Client: The target is a sigma factor-like helix-turn-helix DNA-binding protein from Mycoplasmatota: MEIEKRTRFLELWDKYRHFLTVKQQEIFQMYLIEDMSYGEIGEILNTTRNNAYESVKSSMNKLEEIDKKMKG

The starting antibody Fv, with heavy (HC) and light (LC) chains each numbered sequentially, is: VH: EVQLVQSGAEVKKPGASVKVSCKASGYTSPYALIHWVRQAPGQGLEWIGYIIPVFGTTTYARKFQGRVTMTADTSTSTVYMELSSLRSEDTAVYYCARKGEGKGRAFAYWGQGTLVTVSS VL: DVQVTQSPSSLSASVGDRVTITCRSSQSLLDDEGKNQLSWYLHKPGKAPQLLIYEASNLESGVPDRFSGSGSGTDFTLTISSLQPEDFATYYCQQLVTLRGTFGQGTKVEIK

Computed backbone of the complex, before any changes:
Amino acid sequence: MEIEKRTRFLELWDKYRHFLTVKQQEIFQMYLIEDMSYGEIGEILNTTRNNAYESVKSSMNKLEEIDKKMKG
Amino acid sequence: EVQLVQSGAEVKKPGASVKVSCKASGYTSPYALIHWVRQAPGQGLEWIGYIIPVFGTTTYARKFQGRVTMTADTSTSTVYMELSSLRSEDTAVYYCARKGEGKGRAFAYWGQGTLVTVSS
Amino acid sequence: DVQVTQSPSSLSASVGDRVTITCRSSQSLLDDEGKNQLSWYLHKPGKAPQLLIYEASNLESGVPDRFSGSGSGTDFTLTISSLQPEDFATYYCQQLVTLRGTFGQGTKVEIK
């Protein structure tokens, strides 16, 4: 992940992580904070890398959607 | 910065168990994997397994399955490795280790090591 | 499990010599992001292992630039361009293409 993109999602995470489910927060923390790849997350959670990817993608979309609605 | 501080040297008899602690200080995370590695005299580094402290989930090398148990106390940023049914070949220095930020998966942080001696 | 094998198991060299240690993997060490998950460590008796090289070729902070790593896929090399007295140690490669990070057998470097 690019440095600017990571910095942005760290800000969104700090503000809005409570809008994610517990499972989404766990996977996104592994990805964002612990700098784990989708393959690593899949290995840890005994799932596929694609399932980890889809969870991260969903969380990113949700955090950005919430930020747009909260702007002002 | 991250420091990993391990418990002191142990002397055990064959058939006993040993429990080694590894306390993280500085920046710590209950999601960060803590790995354990050992080196017996005259031998190379040998990966034992890892624990994810917040989940308590573990993965052990096949050689140690059934004899090793890793646990965590996230309130004190401490993980433990317990090895049971000790034999003389378990005499080794035991290390905890974890990855560094921005260093891929490489183990950038290591504990100082704990000598475990198994003798009759 | 992924196997990694080092060569040689030991060597003797003089100060100033170029030293080359190889590490070969039973399968590709490219991860899902295209990074070679191969690390090199220096280990001296009585001390914790020290990271030298991460992701095959990146020098760890504070490590002298006489150390370099190269290779991709299954074949990797650690090079010490001009051996110094403090470089007497055992060197290990480690794969982390999976989280079951296995080590090579080690290469003991002795300085004459």
């Amino acid at each position: 992940m690019e440095i600017e993109k990571r910095t942005r999602f760290l800000e969104l995470w700090d503000k809005y992580r409570h809008f994610l489910t517990v499972k989404q927060q766990e996977i996104f923390q592994m990805y964002l904070i612990e700098d784990m790849s989708y393959g690593e997350i899949g290995e840890i959670l005994n799932t596929t890398r694609n399932n980890a990817y889809e969870s991260v993608k969903s969380s990113m979309n949700k955090l950005e959607e919430i930020d747009k609605k909260m702007k002002g | 910065e991250v420091q990993l501080v391990q418990s002191g040297a142990e002397v055990k008899k064959p058939g006993a168990s040993v429990k080694v602690s590894c306390k993280a200080s500085g920046y710590t995370s209950p999601y960060a994997l803590i790995h354990w590695v050992r080196q017996a005299p005259g031998q190379g580094l040998e990966w034992i397994g890892y624990i994810i402290p917040v989940f308590g989930t573990t993965t052990y090398a096949r050689k140690f399955q059934g004899r090793v148990t890793m646990t965590a106390d996230t309130s004190t940023s401490t993980v433990y490795m317990e090895l049971s049914s000790l034999r003389s070949e378990d005499t080794a220095v035991y290390y905890c280790a974890r990855k560094g930020e921005g260093k891929g998966r490489a183990f950038a942080y290591w504990g100082q090591g704990t000598l475990v001696t198994v003798s009759s | 499990d992924v196997q990694v094998t080092q060569s040689p198991s030991s060597l003797s060299a003089s100060v100033g010599d170029r030293v080359t240690i190889t590490c070969r993997s039973s399968q590709s060490l490219l991860d899902d992001e295209g990074k070679n998950q191969l690390s090199w460590y220096l280990h001296k008796p009585g001390k914790a292992p020290q990271l030298l090289i991460y992701e095959a070729s990146n020098l760890e902070s504070g490590v002298p630039d006489r150390f370099s790593g190269s290779g991709s896929g299954t074949d990797f090399t650690l090079t010490i361009s001009s051996l110094q007295p403090e470089d007497f140690a055992t060197y290990y490669c480690q794969q982390l293409v999976t989280l079951r990070g296995t080590f090579g057998q080690g290469t003991k470097v002795e300085i004459k």

Consultant: Every structure and binding outcome here is predicted by computation, and none is measured.

Client: The first step pairs HC Y31K with LC D32T. HC Tyr31 rests against target Glu26, Gln29 and Glu34, while LC Asp32 hydrogen-bonds to target Ser37 and the Gly39 backbone and forms a salt bridge with Arg49. What happens?

Consultant: The variant is a far poorer predicted binder, so the starting design remains the incumbent. No reliable pose emerges. Removing an aromatic ring and a charge pair could both hurt, but this step cannot separate them.

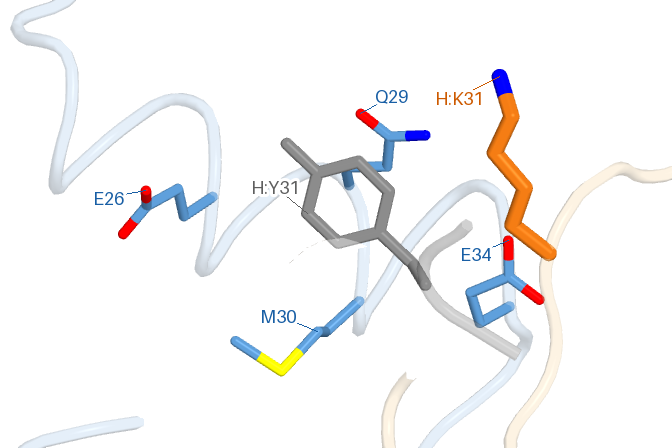
HC Y31K laid onto the earlier pose, with the old side chain gray, the new one orange, and target Glu26, Gln29, Met30 and Glu34 blue. In every panel, a dashed line is a polar contact in that particular model; some don't hold up in repeat predictions, and the text doesn't count them.

Client: What about HC Y31D alone, replacing that same ring beside target Glu26, Gln29 and Glu34?

Consultant: It scores below the incumbent and is set aside. Its placement is uncertain, but a short acid plausibly offers too little packing surface and sits poorly near two glutamates.

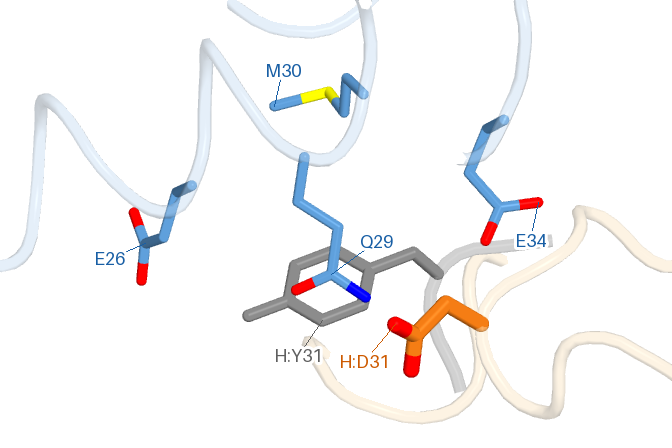
HC Y31D laid onto the earlier pose, beside target Glu26, Gln29, Met30 and Glu34.

Client: LC Glu33 lies against target Ser37. How does LC E33D fare?

Consultant: Predicted binding is about the same, and the incumbent stays. The shorter acid only grazes target Ser37 and Arg49. HC Tyr31 gains contact with target Met30, while LC Asp32 loses its bond to the target's Gly39 backbone, changes that may offset each other.

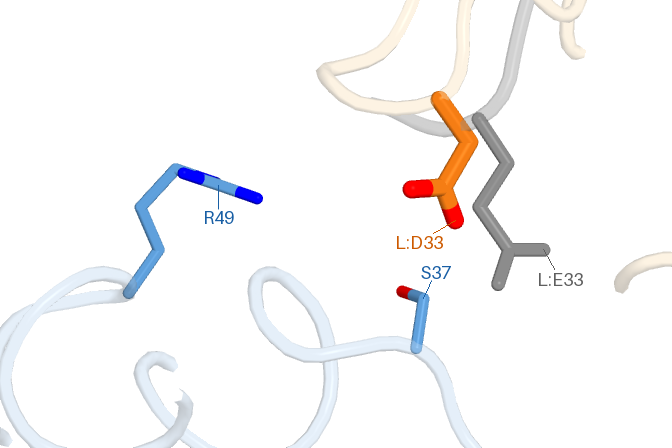
LC E33D with target Ser37 and Arg49.

Client: HC S29N changes a serine that hydrogen-bonds to target Glu34. What follows?

Consultant: It is predicted to bind far worse and is dropped. There is no dependable pose to inspect, though the longer amide may be unable to reproduce the small hydroxyl's bonding geometry.

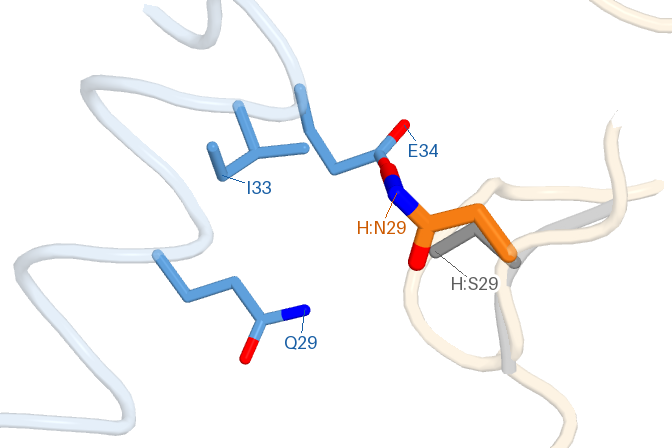
HC S29N with target Gln29, Ile33 and Glu34.

Client: Next come HC R105H and LC D32F. HC Arg105 hydrogen-bonds to target Ser37 and lies along Glu40 in a salt bridge. LC Asp32 engages target Ser37, Gly39 and Arg49.

Consultant: Together they score far below the incumbent, which stands. The complex cannot be placed with confidence. Histidine is short and mostly uncharged, and phenylalanine is nonpolar, so both salt bridges are probably lost, though each mutation's share is unknown.

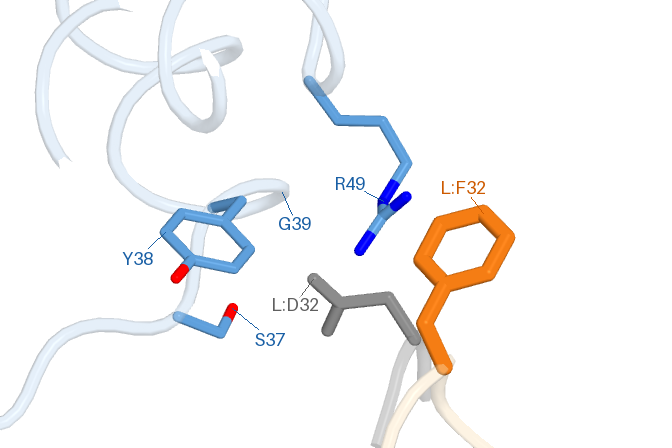
LC D32F laid onto the earlier pose, beside target Ser37, Tyr38, Gly39 and Arg49.

Client: And HC G102Q, where the glycine just brushes target Asp35?

Consultant: It scores about level with the incumbent and is not kept. Glutamine also only brushes that aspartate, suggesting that the added side chain finds little to do.

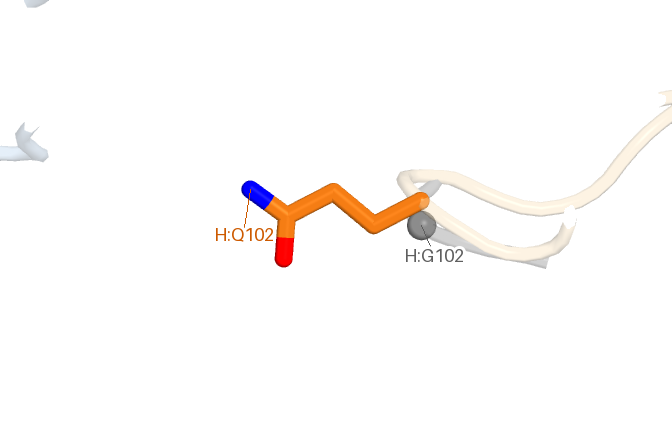
HC G102Q with the old binder laid onto the new pose and no target residue near enough to draw.

Client: HC Thr57, in CDR-H2, has no consistent contact with the target. What does HC T57I do?

Consultant: It is predicted to improve binding, and this variant becomes the incumbent. Isoleucine lightly touches target Ile44 and Leu45. A nonpolar side chain probably suits that hydrophobic patch better than a hydroxyl does, although the contact is slight.

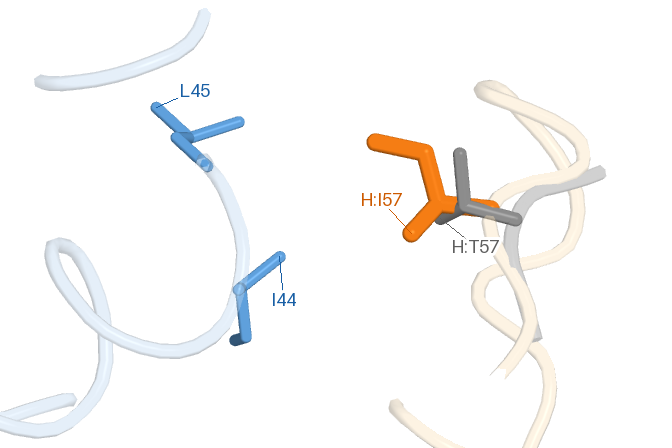
HC T57I with target Ile44 and Leu45.

Client: In the same loop, HC Ile52 sits against target Ile44, and HC Phe55 against target Glu26 and Met30. What about HC I52M with HC F55L?

Consultant: The pair makes a better predicted binder, so both join HC T57I in the incumbent. HC Met52 reaches target Met30 as well as Ile44, HC Leu55 keeps only target Glu26, and HC Leu33 now meets target Ile44. A flexible methionine beside a smaller neighbor may fit this surface more closely, but neither mutation can take the credit alone.

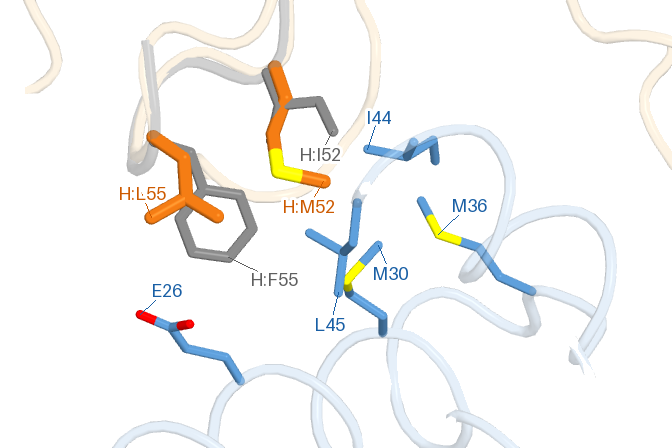
HC I52M and HC F55L with target Glu26, Met30, Met36, Ile44 and Leu45.

Client: On this incumbent, HC Tyr31 still contacts target Glu26, Gln29 and Glu34. How does HC Y31K do by itself?

Consultant: It is predicted to bind worse, so tyrosine stays. Lysine retains target Gln29 and Glu34 but loses Glu26, while LC Asp32 gains packing against target Arg49. Since both an acid and a base fall short here, the ring's broad surface seems to matter more than charge.

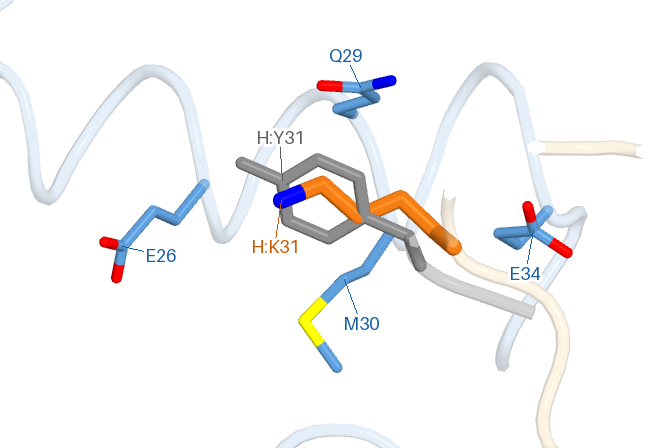
HC Y31K with target Glu26, Gln29, Met30 and Glu34.

Client: Take HC M52L with HC K99R. The methionine contacts target Met30 and Ile44, and the lysine hydrogen-bonds to the backbone of target Glu34 and Asp35.

Consultant: Predicted binding hardly changes, and the incumbent holds. Arginine keeps both backbone bonds, while leucine only skims target Met30 and Ile44. Either long, basic side chain appears able to reach those carbonyls, though opposing effects of the two mutations could be hidden.

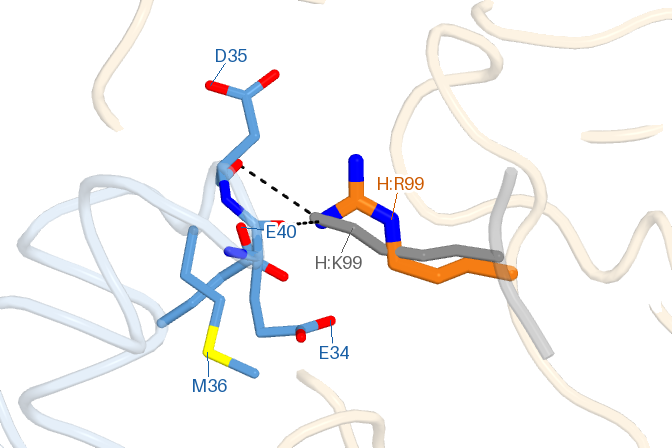
HC K99R with target Glu34, Asp35, Met36 and Glu40.

Client: HC Y31F removes the hydroxyl from the ring facing target Glu26, Gln29 and Glu34. What is the result?

Consultant: The two designs score about alike, so the incumbent is unchanged. Phenylalanine keeps those contacts and adds target Met30. This supports the inference that the ring does the work and the hydroxyl is dispensable.

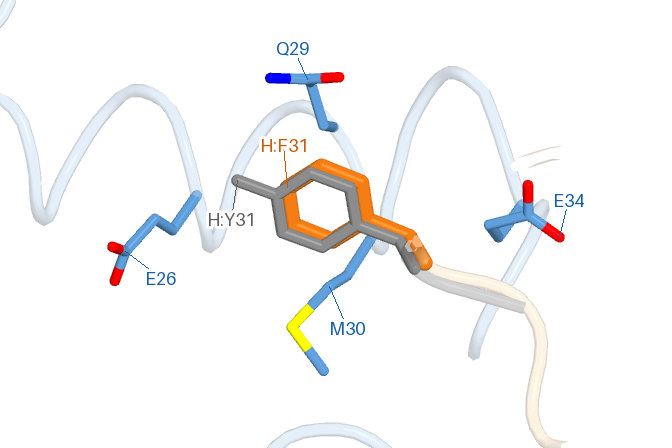
HC Y31F with target Glu26, Gln29, Met30 and Glu34.

Client: HC Tyr50 makes only glancing contact with target Ile44. How does HC Y50V compare?

Consultant: It is predicted to impair binding greatly and is not carried forward. Valine has no lasting target contact, and LC Leu99 loses its packing against target Glu40. The direct contacts hardly explain so large a drop. The tyrosine may brace neighboring loops where the two chains meet.

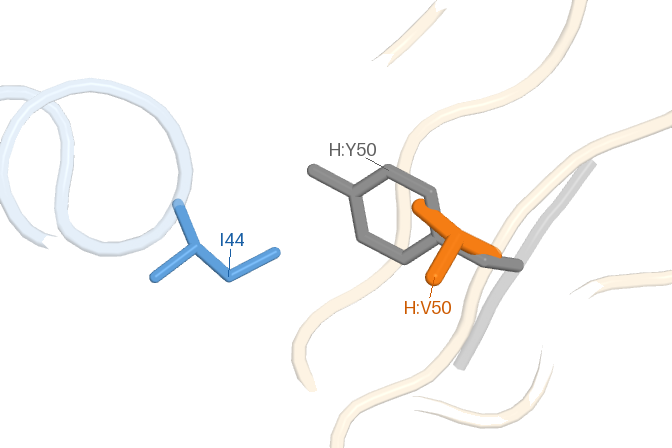
HC Y50V with target Ile44.

Client: Now HC P30D accompanies HC Y31F. The proline has no regular target partner, and the tyrosine lies against target Glu26, Gln29 and Glu34.

Consultant: This variant scores far below the incumbent and is discarded. The pose shifts, with HC Phe31 against target Arg17 and Gln29 and its backbone bonded to the latter. HC Lys99 loses its bond to target Glu34, and LC Asp32 loses those to target Ser37 and Gly39. HC Y31F alone is neutral, which points to HC P30D, at least in this pairing. Proline may hold the loop's shape, or the added acid may be unwelcome near an acidic surface.

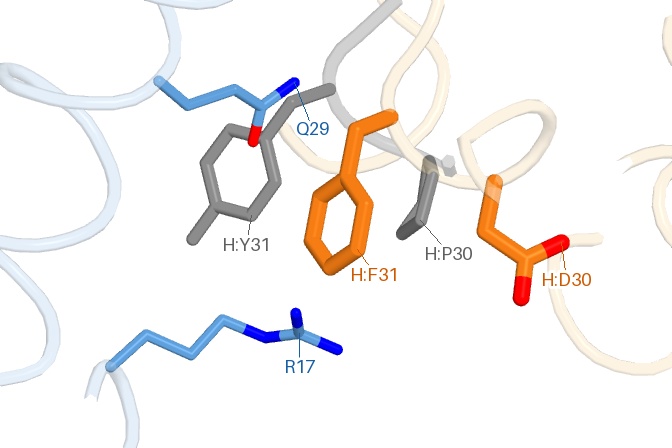
HC P30D and HC Y31F with target Arg17 and Gln29, the old binder laid onto the new pose.

Client: In CDR-H3, HC Lys99 bonds to the backbone of target Glu34 and Asp35, while HC Arg105 bonds to target Ser37 and pairs its charge with Glu40. How do HC K99H and HC R105H do together?

Consultant: The variant is predicted to bind far worse, and the incumbent keeps both basic residues. The pose is too uncertain to show new contacts. Histidine probably lacks the reach and steady positive charge suited to this acidic stretch, but the loss cannot be assigned to either position.

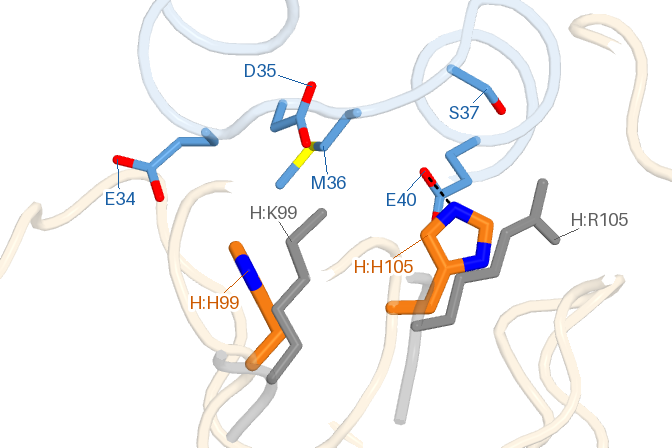
HC K99H and HC R105H with target Glu34, Asp35, Met36, Ser37 and Glu40.

Client: What of LC E33D with LC L99F? LC Glu33 touches target Ser37. LC Leu99 nestles against target Glu40, Glu43 and Ile44, and its backbone hydrogen-bonds to that Glu43.

Consultant: It is a far poorer predicted binder, so neither mutation is kept. LC Phe99 retains the backbone bond but stops packing against target Glu43, and LC Asp33 scarcely reaches target Ser37. HC Tyr31 gains target Met30, but HC Arg105 and LC Asp32 both lose their bonds to target Ser37, and the latter also loses target Gly39. Since LC E33D is neutral in the starting design, the bulkier phenylalanine is the likelier cause, perhaps by displacing this polar network.

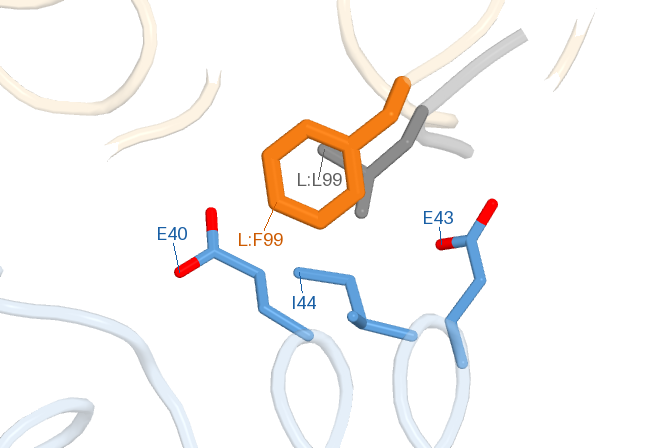
LC L99F with target Glu40, Glu43 and Ile44.

Client: HC Val54, in CDR-H2, makes no sustained contact with the target. What does HC V54A bring?

Consultant: It scores above the incumbent and takes its place. Alanine has no regular target partner either, so the contacts do not explain the gain. A smaller side chain might let the loop settle more comfortably.

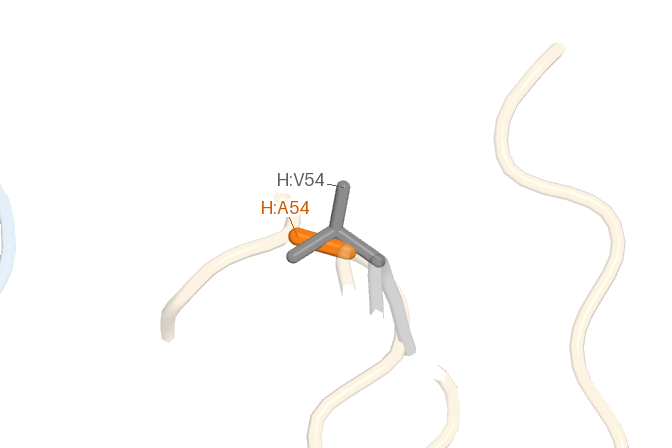
HC V54A, with no target residue near enough to draw.

Client: Which design is best overall?

Consultant: The one carrying HC I52M, V54A, F55L and T57I, which is predicted to bind far better than the start and has a confidently modelled interface: VH: EVQLVQSGAEVKKPGASVKVSCKASGYTSPYALIHWVRQAPGQGLEWIGYIMPALGITTYARKFQGRVTMTADTSTSTVYMELSSLRSEDTAVYYCARKGEGKGRAFAYWGQGTLVTVSS VL: DVQVTQSPSSLSASVGDRVTITCRSSQSLLDDEGKNQLSWYLHKPGKAPQLLIYEASNLESGVPDRFSGSGSGTDFTLTISSLQPEDFATYYCQQLVTLRGTFGQGTKVEIK

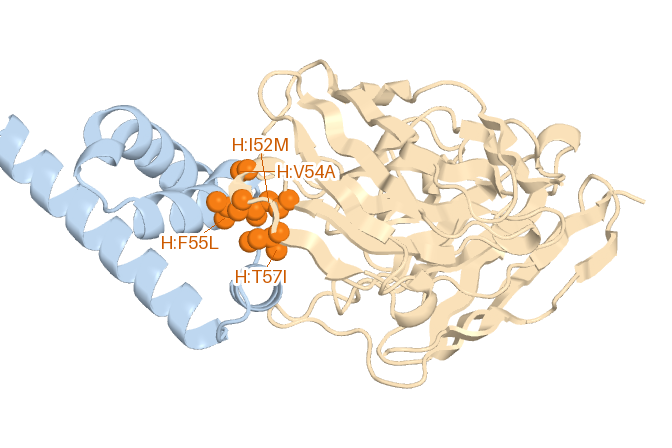
The final complex, with the target pale blue, the binder pale orange, and side chains that differ from the start as orange spheres.

Client: What does this target want from a binder?

Consultant: The predictions favor a polar network around target residues 34 to 40. That means a small hydroxyl at HC 29 for target Glu34, lysine or arginine at HC 99 for the nearby backbone, HC Arg105 for target Ser37 and Glu40, and LC Asp32 for target Ser37, Gly39 and Arg49. The evidence for those three charged positions comes only from paired mutations.

They also favor an aromatic ring at HC 31 and nonpolar side chains over target Glu26, Met30 and Ile44, supplied by HC Leu33, Met52, Leu55 and Ile57 and LC Leu99, with a small alanine at HC 54. They argue against a charge at HC 31, asparagine at HC 29, histidines replacing the basic pair, and probably extra bulk at LC 99. HC Tyr50, and likely HC Pro30, are best kept even though they make little or no direct contact.